# Side-chain substitutions in a minibinder against the DBP9 ATP-binding domain

A surface that mixes hydrocarbon side chains with hydroxyls, a histidine and a lysine poses a chemical problem: a binder must cover the nonpolar atoms without leaving the polar ones short of partners. The site examined here lies on the helicase ATP-binding domain of the ATP-dependent RNA helicase DBP9 from Scheffersomyces stipitis, and the binder is a helical protein of 66 residues. All structures and changes in binding are computed, not measured.

Target sequence: PLALEEKRDIIAKASTGSGKTGAYVIPIIHNLLTDAEVESGNHHIKSIILVPTRELSNQVLQFVEKLLVYSNNRINAINLSANLSDQVVNSLLMNKPEIIISTPAKLIQVLEKNANKDLIDLSTVRNLTIDEVDLVLSYGYLEDLQKLETYLPIKKNLQTFLMSATVNDDLNDLKTRFCSRPAIL

Starting binder sequence: DNLEAMSKKQLREALFYDVEALLETADDFREEIKKNGPDSELSRRYAARMQALITRIVRIIQLLAN

Mutations always refer to the binder, and each variant is built on the running best.

## 1. I33->V

I33, on binder helix 1, grazes target V69. Should I33->V be adopted, the target is predicted to be held more weakly. Valine makes no lasting contact, while binder V19 loses target F63 and binder M50 loses target V69. The missing methyl group may support the surrounding packing, and I33 stays.

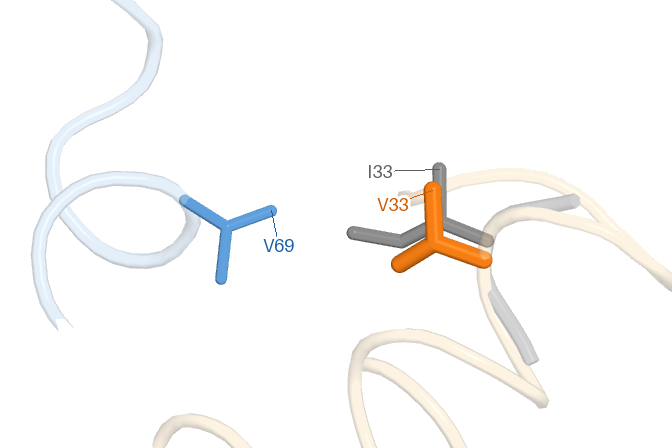
I33->V beside target V69, with the old side chain gray, the new one orange and the target blue. Only one of the repeated predictions is pictured each time, with dashes for its possible hydrogen bonds; only those that persist from model to model count as bonds in the text.

## 2. E24->Q

E24, on helix 1, has no persistent contact with the target. With E24->Q, the modelled association improves. Glutamine makes no such contact either, so contacts do not explain the gain, although removing a negative charge may help. This variant becomes the running best.

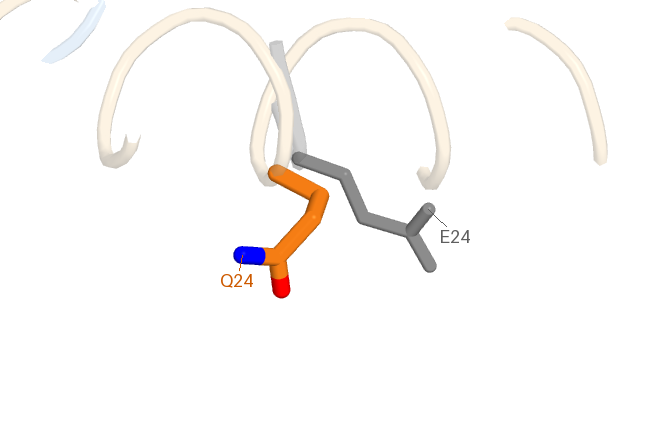
E24->Q, with no target residue near enough to draw.

## 3. I54->M

I54, on helix 2, rests against target H30 and Y70. With I54->M in place, the binder roughly matches the running best in predicted binding. The longer, flexible methionine also reaches target I26, I29 and L33, but the cost of ordering it may offset that coverage. The mutation is not kept here.

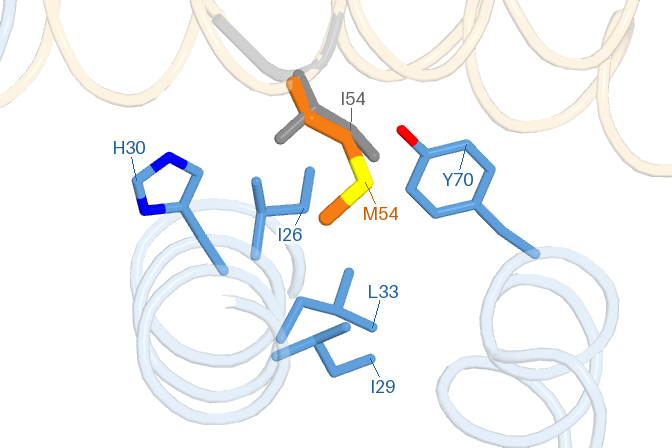
I54->M among target I26, I29, H30, L33 and Y70.

## 4. L42->I

L42, on helix 2, does not engage the target. Should L42->I be adopted, the target is expected to be held about as tightly. Isoleucine is likewise unengaged, consistent with a mild exchange outside the interface. L42 remains.

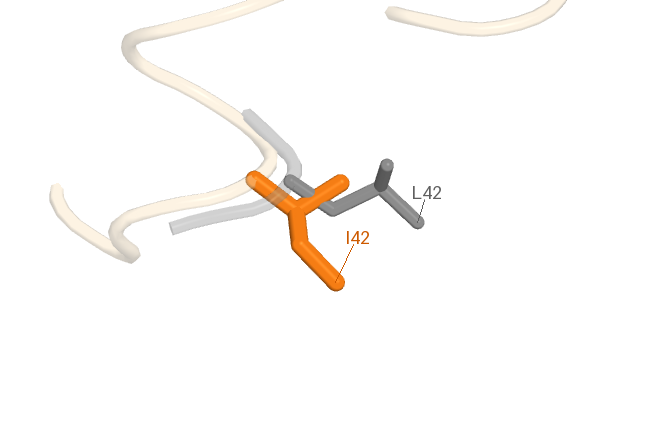
L42->I, with no target residue within drawing range.

## 5. F16->I

F16, on helix 1, brushes target S18 and G19. With F16->I, the computed association seems to hold. Isoleucine keeps only a glancing contact with G19, suggesting that the ring contributes little. The running best is unchanged.

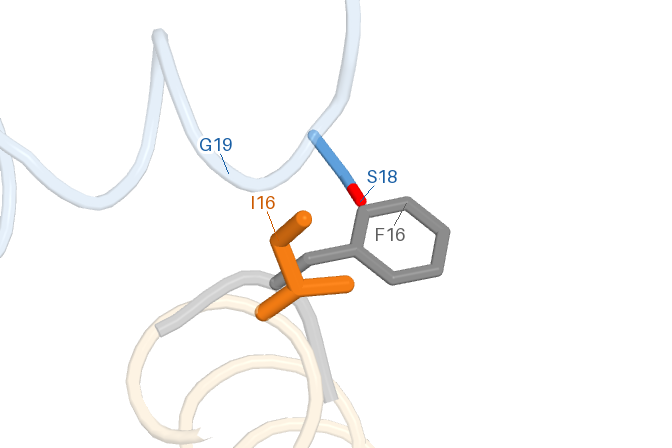
F16->I near target S18 and G19.

## 6. F16->L/F29->Y/I54->M

On helix 1, F16 skims target S18 and G19, and F29 lies against target V69; on helix 2, I54 meets target H30 and Y70. With all three mutations in place, the binder is predicted to outperform the running best.

L16 grazes target G19, Y29 spans target V69 and Y70, and M54 covers target I26, I29, H30, L33 and Y70. Binder Q51 loses its packing against Y70. Since I54->M alone is neutral, the wider reach of Y29 is a plausible contributor, but neither it nor L16 is tested separately. All three are carried forward.

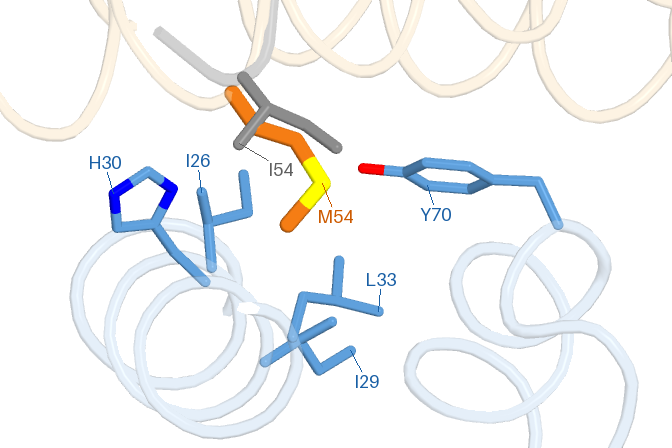
I54->M with target I26, I29, H30, L33 and Y70.

## 7. L22->V

L22, on helix 1, bridges target I26 and L67. Should L22->V be adopted, predicted binding stays about the same. The shorter valine retains only L67. Binder V19 trades target S18 for G22, and binder M50 loses target V69, so the interface may absorb the change by resettling. L22 is retained.

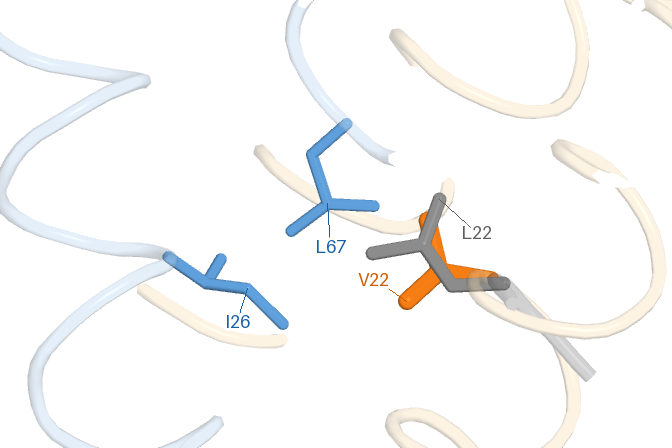
L22->V beside target I26 and L67.

## 8. T55->Y

T55, on helix 2, makes marginal contact with target H30. With T55->Y, the modelled association deteriorates. Tyrosine settles against H30, but binder V19 loses target S18, so accommodating the ring may disturb this design's fit. The mutation is dropped.

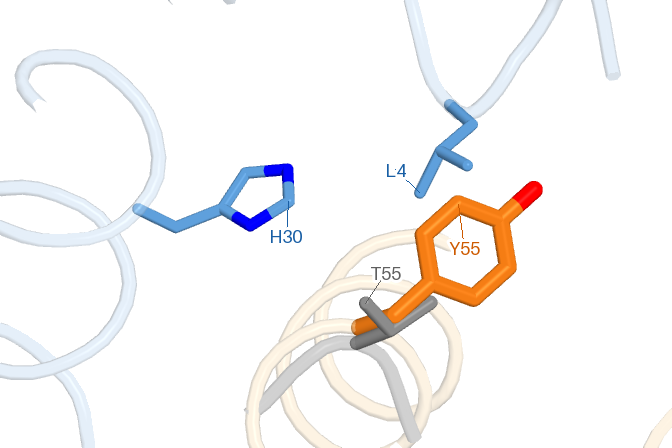
T55->Y with target L4 and H30.

## 9. L23->R/M54->A/I61->V

L23, on helix 1, contacts target F63. On helix 2, M54 covers target I26, I29, H30, L33 and Y70, and I61 meets target A23 and P27. With these mutations in place, the binder falls far below the running best in predicted binding. It cannot be placed reliably, so its contacts are unknown. Setting a charge beside an aromatic ring while shortening two nonpolar side chains probably erodes hydrophobic burial, though the effects cannot be separated. None is kept.

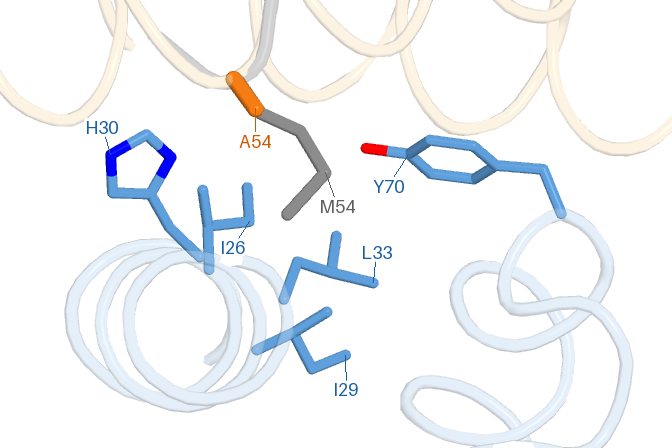
M54->A near target I26, I29, H30, L33 and Y70, with the variant superposed on the earlier design's pose.

## 10. D27->E/Y29->H/A65->D

On helix 1, D27 lightly contacts target K66, and Y29 lies on target V69 and Y70. A65, at the end of helix 2, skims target R8, A183 and L185. Should these mutations be adopted, the target is predicted to be held far more weakly. No dependable bound structure emerges. A more polar ring at 29 or a carboxylate near nonpolar target residues could be responsible, as could the longer acid at 27. The variant is discarded.

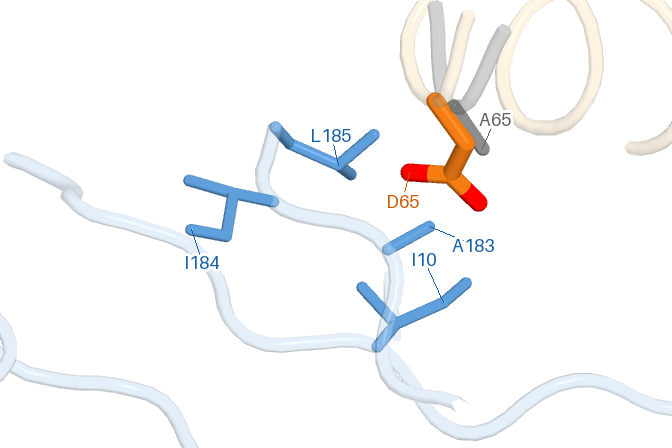
A65->D near target I10, A183, I184 and L185, with the variant overlaid on the earlier design's pose.

## 11. L15->F

L15, on helix 1, has no stable target contact. With L15->F, the computed association improves. Phenylalanine reaches target G19 and A23, whose small size probably lets a flat ring lie close to the target helix and bury more surface. F15 joins the running best.

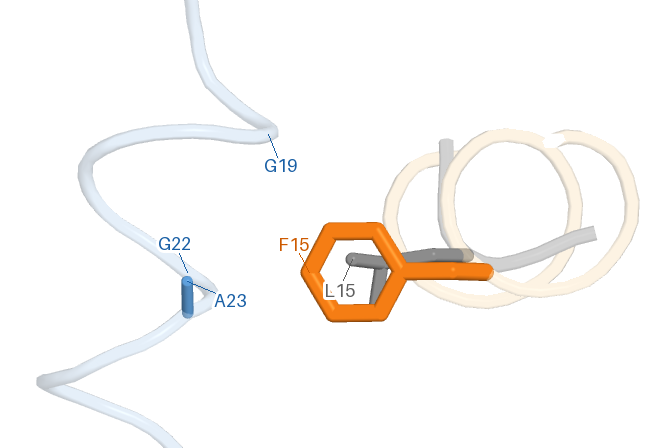
L15->F beside target G19, G22 and A23.

## 12. A26->Y

A26, on helix 1, sits against target K66. With A26->Y in place, the binder is predicted to underperform the running best. Tyrosine contacts target K66 and V69, but the salt bridge from binder D27 to K66 disappears. The ring plausibly crowds the lysine away from its partner, and A26 stays.

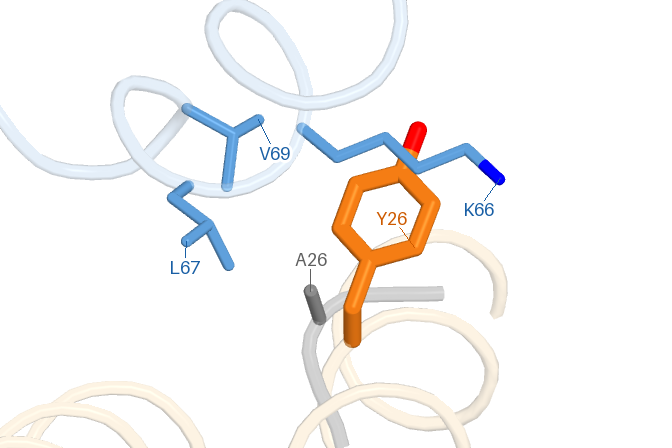
A26->Y with target K66, L67 and V69.

## 13. R30->E

R30, on helix 1, leans on target V69. Should R30->E be adopted, the expected hold on the target is about equal. Glutamate makes no lasting contact, and binder M54 exchanges target H30 for L67. Tolerance of a charge reversal suggests that the arginine is dispensable, but the mutation is not carried forward.

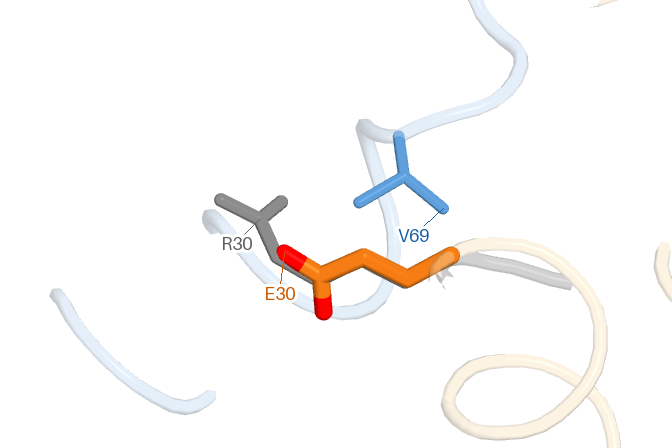
R30->E near target V69.

## 14. Y29->F/V58->G/L64->W

Y29 contacts target V69 and Y70. On helix 2, V58 lies against target P27 and H30, and L64 grazes target L185. With these mutations, the modelled association deteriorates sharply. The binding geometry is too uncertain to assign contacts. Glycine removes a packing side chain and tends to destabilize helices, but the lost hydroxyl or bulky tryptophan may also matter. None is retained.

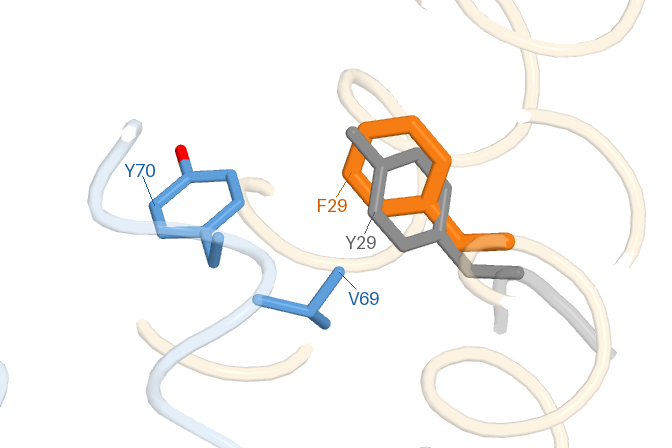
Y29->F with target V69 and Y70.

## 15. T55->Y

In the running best, which now carries F15, T55 hydrogen-bonds to target H30. With T55->Y in place, the binder approximately matches the running best in computed binding. Ring packing against H30 replaces the hydrogen bond, and no loss appears elsewhere. The cost seen in variant 8 thus seems to depend on context, but tyrosine helps in neither case, and T55 stays.

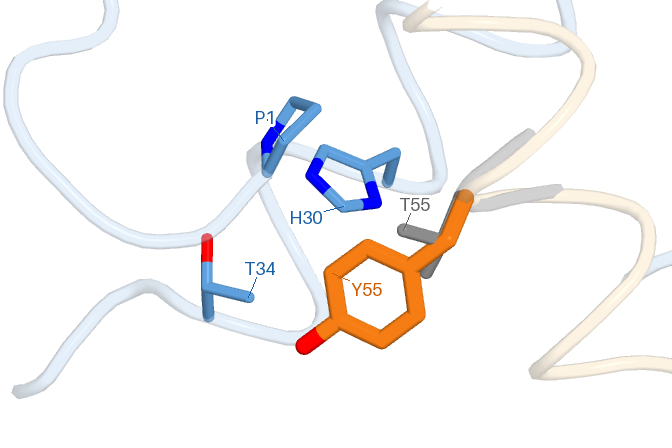
T55->Y with target P1, H30 and T34.

## 16. F15->L/Y29->Q/Q51->F

F15 covers target G19 and A23, Y29 spans target V69 and Y70, and Q51, on helix 2, brushes Y70. Should these mutations be adopted, the target is expected to be held far more weakly.

L15 disengages, Q29 keeps only target Y70, and F51 reaches target H30, L33 and T34. Binder V19 and M50 lose target S18 and V69, respectively, and the salt bridge from binder D27 to target K66 breaks. Reversing variant 11 probably explains part of the decline, and the new ring apparently cannot compensate. The variant is set aside.

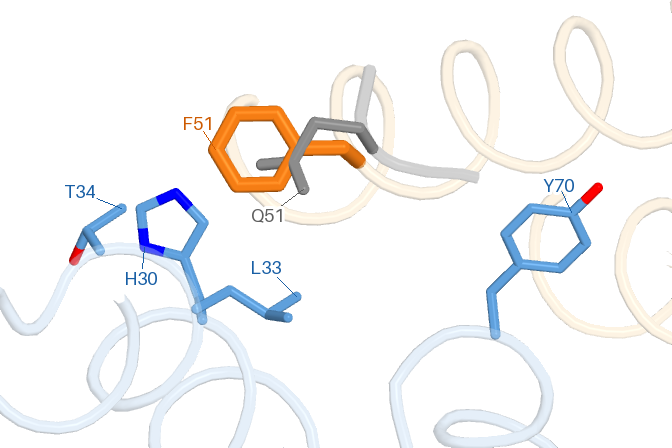
Q51->F among target H30, L33, T34 and Y70.

## 17. I61->F

I61, on helix 2, rests on target A23 and P27. With I61->F, the predicted association weakens. Phenylalanine keeps both contacts and adds target I10 and L185, while binder V19 loses target S18. The larger side chain may shift the binder on the site, and I61 is kept.

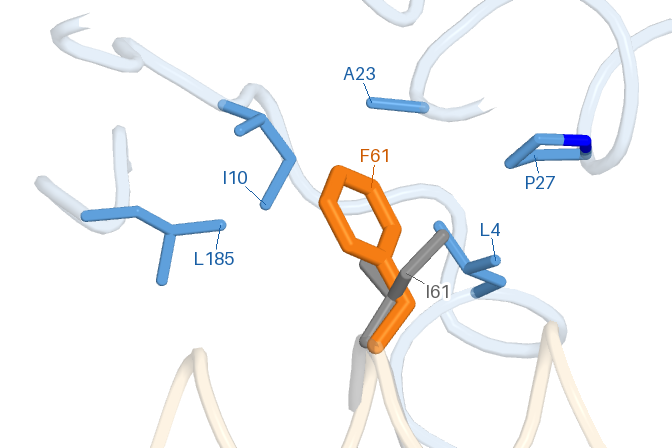
I61->F with target L4, I10, A23, P27 and L185.

## Final design and site preferences

The overall best is variant 11, which carries L15->F/F16->L/E24->Q/F29->Y/I54->M. It is predicted to bind far better than the starting design, and its interface is modelled with confidence.

Final binder sequence: DNLEAMSKKQLREAFLYDVEALLQTADDYREEIKKNGPDSELSRRYAARMQALMTRIVRIIQLLAN

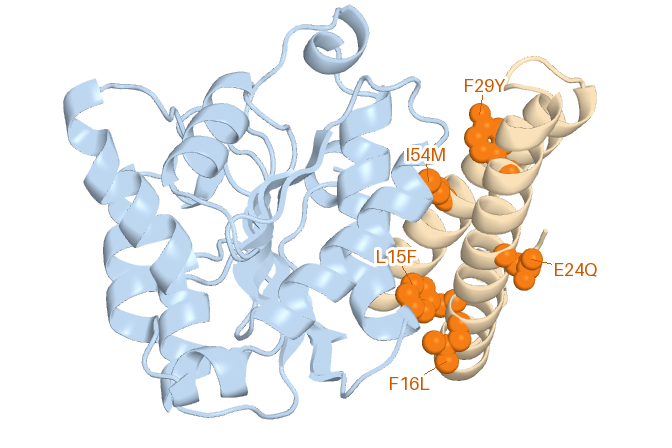
The final complex, with the target pale blue, the binder pale orange and side chains that differ from the start as orange spheres.

The predictions favor a largely nonpolar face across both binder helices. On helix 1, this means an aromatic F15 over target G19 and A23, aliphatic L22 and L23 against target I26, L67 and F63, and Y29 against target V69 and Y70. On helix 2, flexible M50 and M54 cover the area around target Y70, while branched I57, V58 and I61 follow the target helix from A23 to H30. Polar contacts complete the interface, pairing binder E20, D27 and T55 with target S18, K66 and H30, respectively. Glutamine is favored over glutamate at binder position 24, and positions 16, 22, 30 and 42 tolerate the single substitutions tried.

The predictions also favor a small residue at 26 and isoleucine over phenylalanine at 61, and give no reason for tyrosine at 55. They disfavor bulk that gains local contacts at the expense of existing ones and, most strongly, combinations that shrink the nonpolar interface side chains or make them polar.